The target was the bacterial large ribosomal subunit protein uL4, or possibly one domain of it, and the binder was a nanobody of 125 residues. Every structure and outcome here was computed, and confirming any of them would take experiments. Residues are numbered sequentially along each chain, without an antibody numbering scheme.

Target sequence: MAIKSVLSSKVNDNNIIVLEDLTLDTVKTKEMAAILKGLSVEKKALIVTADANEAVSLSARNIPGVTVVQANGINVLDVVNHEKLLITKAAVEKVEEVLA

Starting design: QVQLVESGGGSVQAGGSLRLSCAASGNIDSIYTMGWFRQGPGKEREGVASINTRNDVPYYTDSVKGRFTISQDNAKNTIYLQMNSLKPEDTAMYFCAGLKIPGIILSDDRYYDYWGRGTQVTVSS

Computed backbone of the complex, before any changes:
């Protein structure tokens, strides 16, 4: 209940960015930072991937205010504490399954 | 500065085929993804197909999978959209677009940096 409400708020506030794909070949903090800058992410961002993504997680690890979670680990506190939600299309489908 | 020039649009009957081209010139090394968007009558512009220019990996929206193929020729700095089994619903102005952001594929046209003028595709029943 609560997490569906917070996600709806993100949609209503235009604070969700849905990615068709997010691909990092290797761990590259500069590339992750360039992605966030290109998407005009100025504050805290939550990145949600469908499955574990080590390259994405490690690339974001040293960027202040950025948290990476898997779809099956999404929770209300993380969603509330981040202004932007970056979520892959595959992760959206998994979140819907988890929250069913 | 980057210029994108589309060609290959036209009128065809349902079931027909067209091949669109988009030639890129200028400072193209900054483009990580190229793609096609379309805008039908009275509709919002939507993503159709994209290709990562570095690894040649394509993406397609569900409505065109199996019918459209995106490809690139890096020697000519050109991408192509082969459109087969065309339907009246495919009628739209098709735009070539370029994305400066590495590592992602987006259907959201707000983030694309470079745009062509578009080429009209009309599919009649």
């Amino acid at each position: 209940m609560a997490i569906k409400s917070v996600l709806s708020s993100k949609v209503n506030d235009n604070n969700i960015i849905v990615l068709e794909d997010l691909t990092l070949d290797t761990v590259k903090t500069k590339e992750m930072a360039a992605i966030l800058k290109g998407l005009s992410v100025e504050k805290k961002a939550l990145i949600v991937t469908a499955d574990a993504n080590e390259a994405v997680s490690l690339s974001a690890r040293n960027i202040p205010g950025v948290t990476v979670v898997q779809a099956n680990g999404i929770n209300v506190l993380d969603v509330v504490n981040h202004e932007k939600l970056l979520i892959t299309k595959a992760a959206v489908e998994k979140v819907e399954e988890v929250l069913a | 500065q980057v210029q994108l020039v589309e060609s290959g649009g036209g009128s065809v009957q349902a079931g027909g085929s067209l091949r669109l081209s988009c030639a890129a010139s200028g400072n193209i090394d900054s483009i990580y993804t190229m793609g096609w968007f379309r805008q039908g009558p009275g509709k919002e512009r939507e993503g159709v197909a994209s290709i990562n220019t570095r690894n040649d990996v394509p993406y397609y929206t569900d409505s065109v999978k199996g019918r459209f193929t995106i490809s690139q020729d890096n020697a000519k700095n050109t991408i192509y959209l082969q459109m087969n089994s065309l339907k009246p619903e495919d009628t739209a102005m098709y735009f070539c677009a370029g994305l400066k952001i590495p590592g992602i594929i987006l259907s959201d046209d707000r983030y694309y940096d470079y745009w062509g003028r578009g080429t009209q595709v009309t599919v009649s029943s």

The starting nanobody met the target mostly through CDR3. Its I101, I104, L106 and Y111 lay against a hydrophobic patch formed by the target's I17, L19, L22, I35 and L39, while P102 rested on the target's helix at E31 and A34. The binder's G103 and I105 made backbone-to-backbone hydrogen bonds, the first with the target's T23 and the second with its E20 and D21. Y59 in CDR2 and S107 in CDR3 both hydrogen bonded to that E20, and framework residue D62 formed a salt bridge with the target's K89.

Each round applied one or two substitutions to the parent sequence, meaning the best design up to that point.

The first round put I104L and R110E in the binder, likely making it a far poorer binder than the parent sequence. I104 had nestled among the target's L19, L22, I35 and L39, whereas R110 only grazed its N14. The variant could not be placed on the target reliably. Leucine branches differently from isoleucine and may have fitted badly, but the charge reversal at 110 could also have been responsible.

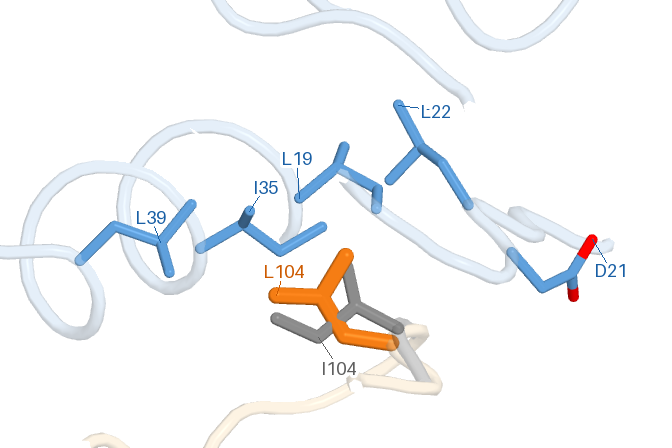
I104L beside the target's L19, L22, I35 and L39, with the old side chain gray, the new one orange and target residues blue. The close-ups each come from a single predicted structure, whose polar contacts are dashed; the text counts only contacts that most of the models share.

With I105P and L106Y swapped in, the nanobody was predicted to end up a much weaker binder. I105 had paired its backbone with the target's E20 and D21, and L106 had leaned on its L19. No dependable binding mode emerged. Proline has no backbone NH to donate and tyrosine needs more room than leucine, so either could have disrupted this stretch of CDR3.

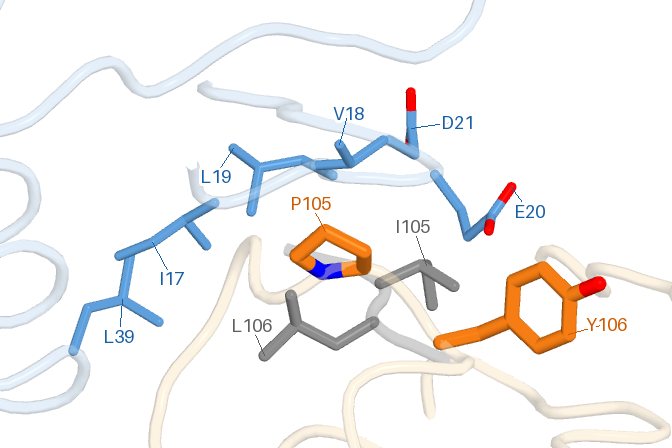
I105P and L106Y, laid onto the parent's pose, near the target's L19, E20 and D21.

Next came P102E, and predicted binding deteriorated sharply. The binder's proline had sat against the target's E31 and A34, and with glutamate there the model found no convincing complex. The substitution probably both loosened the loop and brought a negative charge up to the acidic E31.

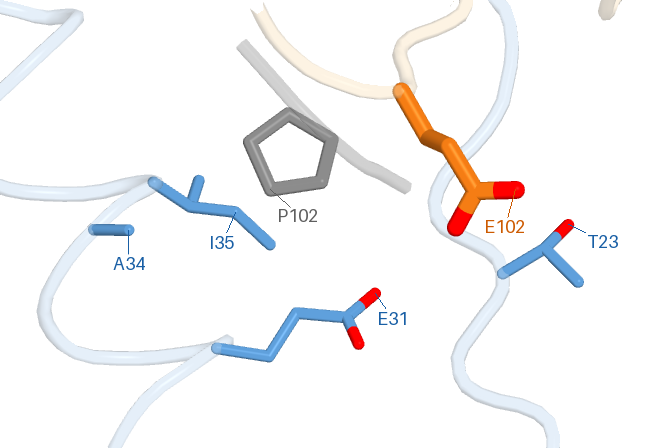
P102E, laid onto the parent's pose, next to the target's E31 and A34.

Y32K together with L106I gave what was likely a better binder than the parent sequence. Position 32, in CDR1, had no consistent contact with the target as either residue, and I106 touched the target's L19 as leucine had. Elsewhere, the binder's R54 gained a salt bridge to the target's E31, while I104 lost contact with L39. Isoleucine favors an extended backbone and may have steadied the loop, but the contacts did not show which substitution helped. Both were carried forward in the new parent sequence.

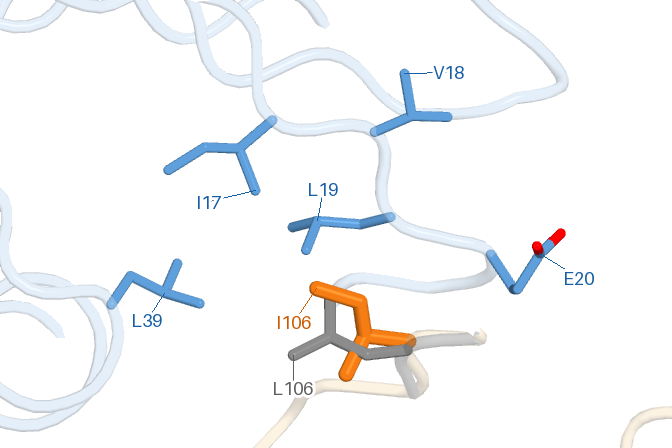
L106I alongside the target's I17, V18, L19 and E20.

Swapping in Y59F left the nanobody binding much like the parent sequence in the prediction. The binder's tyrosine had lain against the target's E20 and hydrogen bonded to it, while phenylalanine, lacking the hydroxyl, only brushed that residue. The hydrogen bond therefore seemed dispensable. With nothing gained, the parent kept Y59.

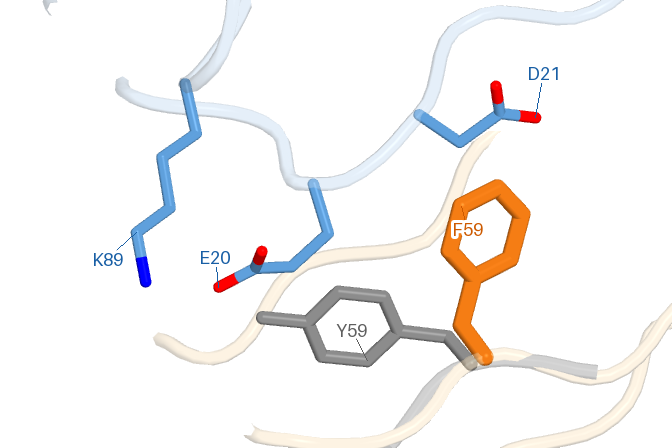
Y59F near the target's E20, D21 and K89.

With I105H, modelled binding held steady. Histidine preserved the backbone hydrogen bonds to the target's E20 and D21 and still rested on D21, although it gave up the packing against E20. This suggested that the binder's main chain mattered more here than its side chain. The substitution was not kept.

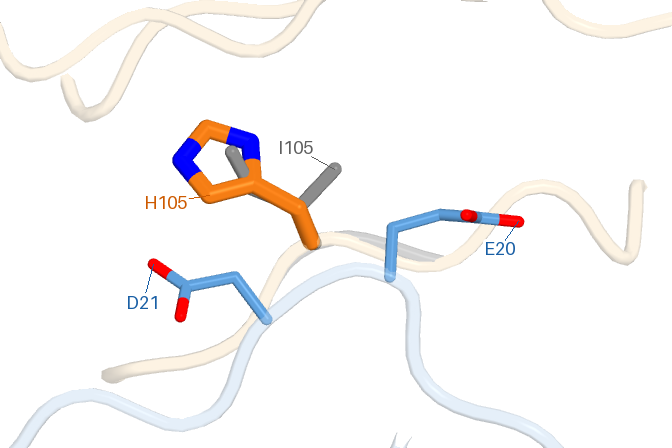
I105H beside the target's E20 and D21.

Y59H and Y111S in the binder likely made it far poorer than the parent sequence. Y59 had engaged the target's E20, Y111 had covered its L39, and without them the predicted placement became unreliable. Serine is too small and polar to replace an aromatic ring on a hydrophobic surface, although this round alone could not separate the two substitutions.

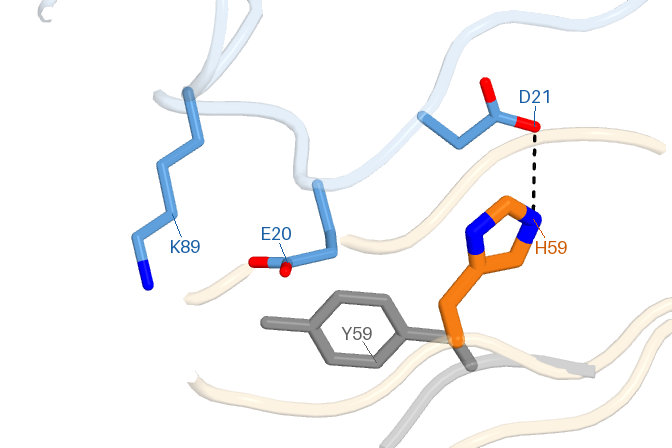
Y59H with the target's E20, D21 and K89.

Once R54Y and I106H were swapped in, the design was expected to bind much more weakly. In the parent, the binder's R54 reached the target's D25 and E31 through salt bridges, and I106 lay on L19. The variant yielded no trustworthy complex. It had both lost a positive charge facing acidic residues and gained a polar ring against a leucine, and either could have been costly.

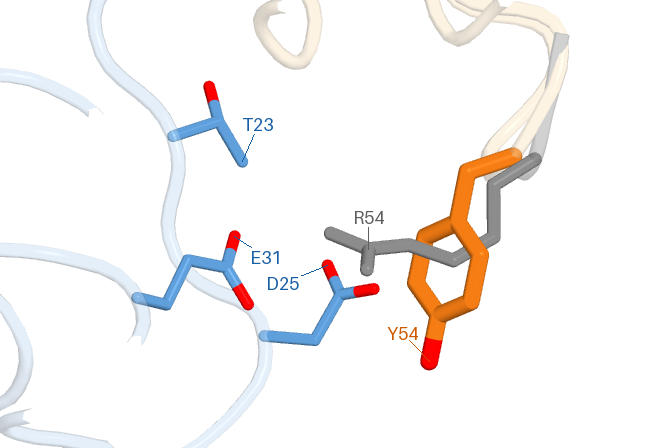
R54Y, laid onto the parent's pose, near the target's T23, D25 and E31.

The following round tried I106Y alone, and computed binding fell steeply. The binder's isoleucine had contacted the target's L19, whereas the tyrosine variant had no well-supported position on the target. Leucine and isoleucine had both been accommodated at 106, while every variant with a ring there had fared badly. The site appeared to want a compact aliphatic side chain.

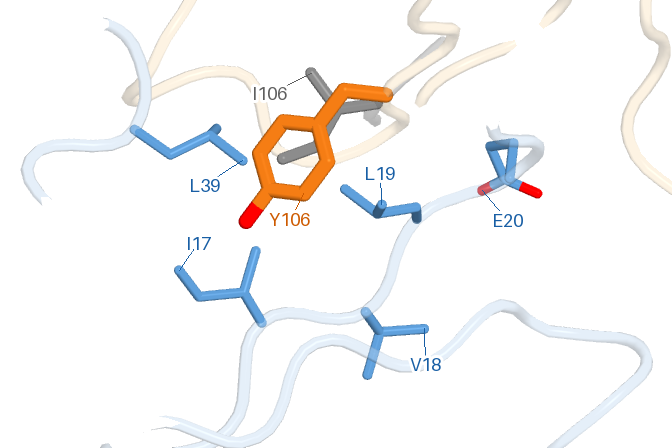
I106Y against the target's I17, V18, L19, E20 and L39.

G103R in the binder was likely on par with the parent sequence. Arginine retained glycine's backbone hydrogen bond to the target's T23, added packing on T23, L24, E31 and I35, and formed a salt bridge with E31. However, it also came close to the target's positively charged K28, and the binder's R54 and P102 both lost their hold on E31. The gains and losses plausibly cancelled, and G103 stayed.

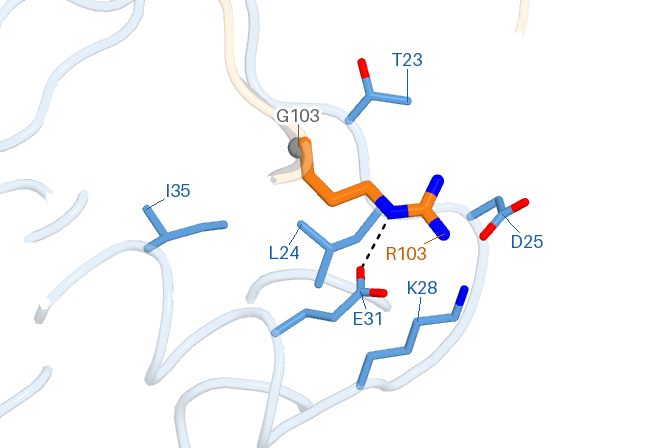
G103R among the target's T23, L24, K28, E31 and I35.

Swapping in Y59D produced a much weaker predicted binder. Where tyrosine had offered the target's E20 a ring and a hydrogen bond, aspartate placed a negative charge beside it. The binder's P102 also lost contact with the target's E31. Since phenylalanine had managed without the hydrogen bond, charge repulsion was the more probable cause.

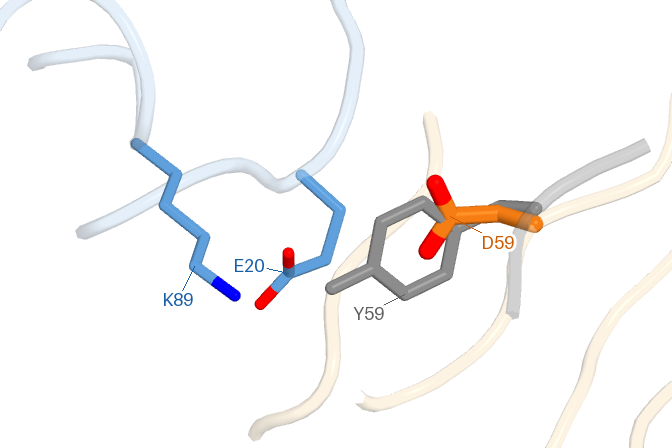
Y59D near the target's E20 and K89.

Y59H was then tried by itself, and predicted binding stayed level with the parent sequence. Histidine still lay against the target's E20, though without the hydrogen bond. Position 59 of the binder thus seemed to accept various rings, and the earlier loss with Y59H and Y111S now pointed mainly to Y111S. The parent was unchanged.

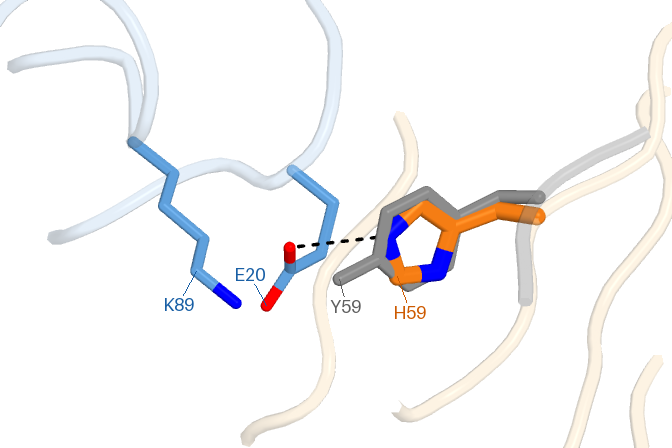
Y59H beside the target's E20 and K89.

S107F in the binder likely made it better than the parent sequence. Serine had touched and hydrogen bonded to the target's E20, and phenylalanine kept only the packing. Around it, the binder's Y59 moved its hydrogen bond from E20 to the target's D21 and packed there too, G103 gained another hydrogen bond from its backbone to T23, and R54 lost its salt bridge to E31. The ring may have covered the nonpolar stem of E20 more fully and let its neighbors resettle. S107F joined the parent sequence.

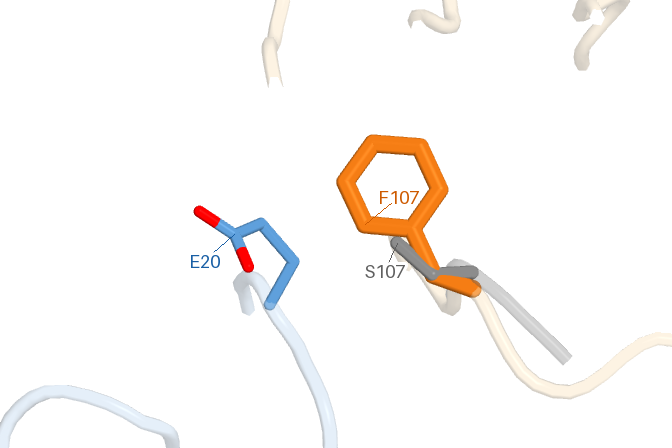
S107F against the target's E20.

With G103T and I105K swapped in, the nanobody was predicted to end up far weaker. These two positions had supplied the backbone hydrogen bonds to the target's T23, E20 and D21, and the variant could not be docked with any certainty. Lysine might seem a natural partner for those acidic residues, and each position had tolerated another side chain before. Threonine's branching close to the backbone may have strained the loop, but the cause remained unresolved.

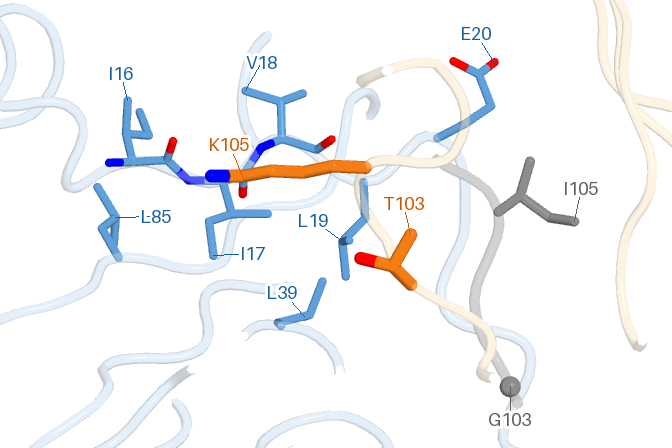
G103T and I105K, laid onto the parent's pose, with target residues including I17, V18, L19 and E20.

With Y111E, modelled binding deteriorated greatly. The binder's tyrosine had spanned the target's I17 and L39, and glutamate left no credible bound arrangement. A charged group is a poor match for that greasy surface. Together with the serine variant, this suggested that position 111 needed a large, mostly nonpolar side chain.

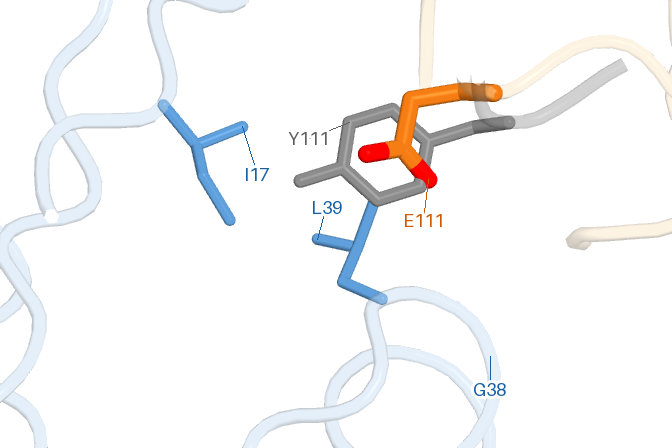
Y111E near the target's I17, G38 and L39.

I101L and I105L in the binder likely made it far poorer than the parent sequence. L101 still reached the target's G38 and L39 but no longer I35, while L105 kept isoleucine's contacts with E20 and D21. Elsewhere, the binder's Y59 came away from E20, P102 left A34, and G103 lost its extra hydrogen bond to T23. A change of shape at 101 may have shifted the loop along the target's helix, though neither substitution was tested alone.

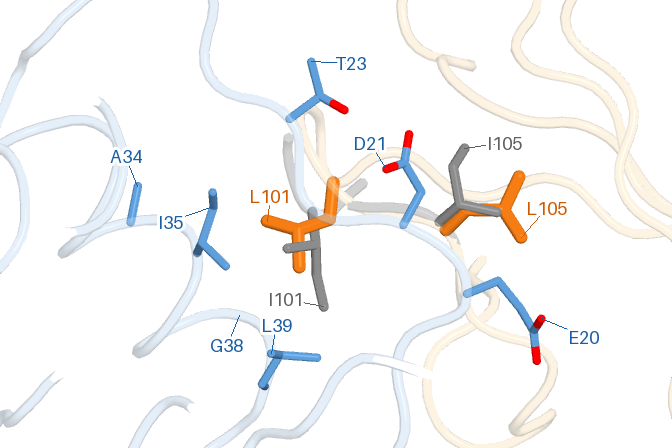
I101L and I105L with the target's E20, D21, I35, G38 and L39.

The best design overall was the one from the S107F round, carrying Y32K, L106I and S107F. Its interface was modelled with confidence, and it was predicted to bind far better than the starting design.

Final design: QVQLVESGGGSVQAGGSLRLSCAASGNIDSIKTMGWFRQGPGKEREGVASINTRNDVPYYTDSVKGRFTISQDNAKNTIYLQMNSLKPEDTAMYFCAGLKIPGIIIFDDRYYDYWGRGTQVTVSS

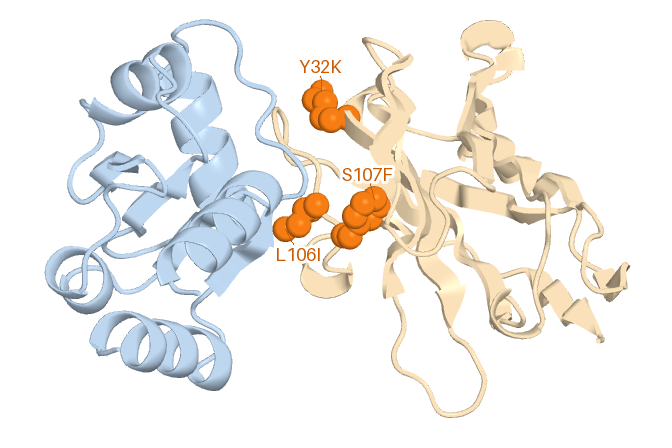
The whole final complex, with the target pale blue, the binder pale orange and side chains that differ from the start as orange spheres.

For this target, the predictions favor a CDR3 that lays hydrophobic side chains over the target's I17, L19, I35 and L39 while bonding through its backbone to E20, D21 and T23. In the binder, that means isoleucine at 101 and 104, proline at 102, a compact aliphatic residue at 106 and tyrosine at 111. Shape may matter as much as greasiness, since both paired variants that turned I101 or I104 into leucine fared much worse. Positions 103 and 105 allow some side-chain variety, as long as their backbone bonds survive.

Beside the target's E20, the predictions favor phenylalanine over serine at binder position 107 and accept tyrosine, phenylalanine or histidine at 59. The salt bridge from the binder's D62 to the target's K89 was present at both start and finish, but was never tested. The models argue against acidic residues at binder positions 59, 102 and 111, rings at 106, and a small polar residue at 111.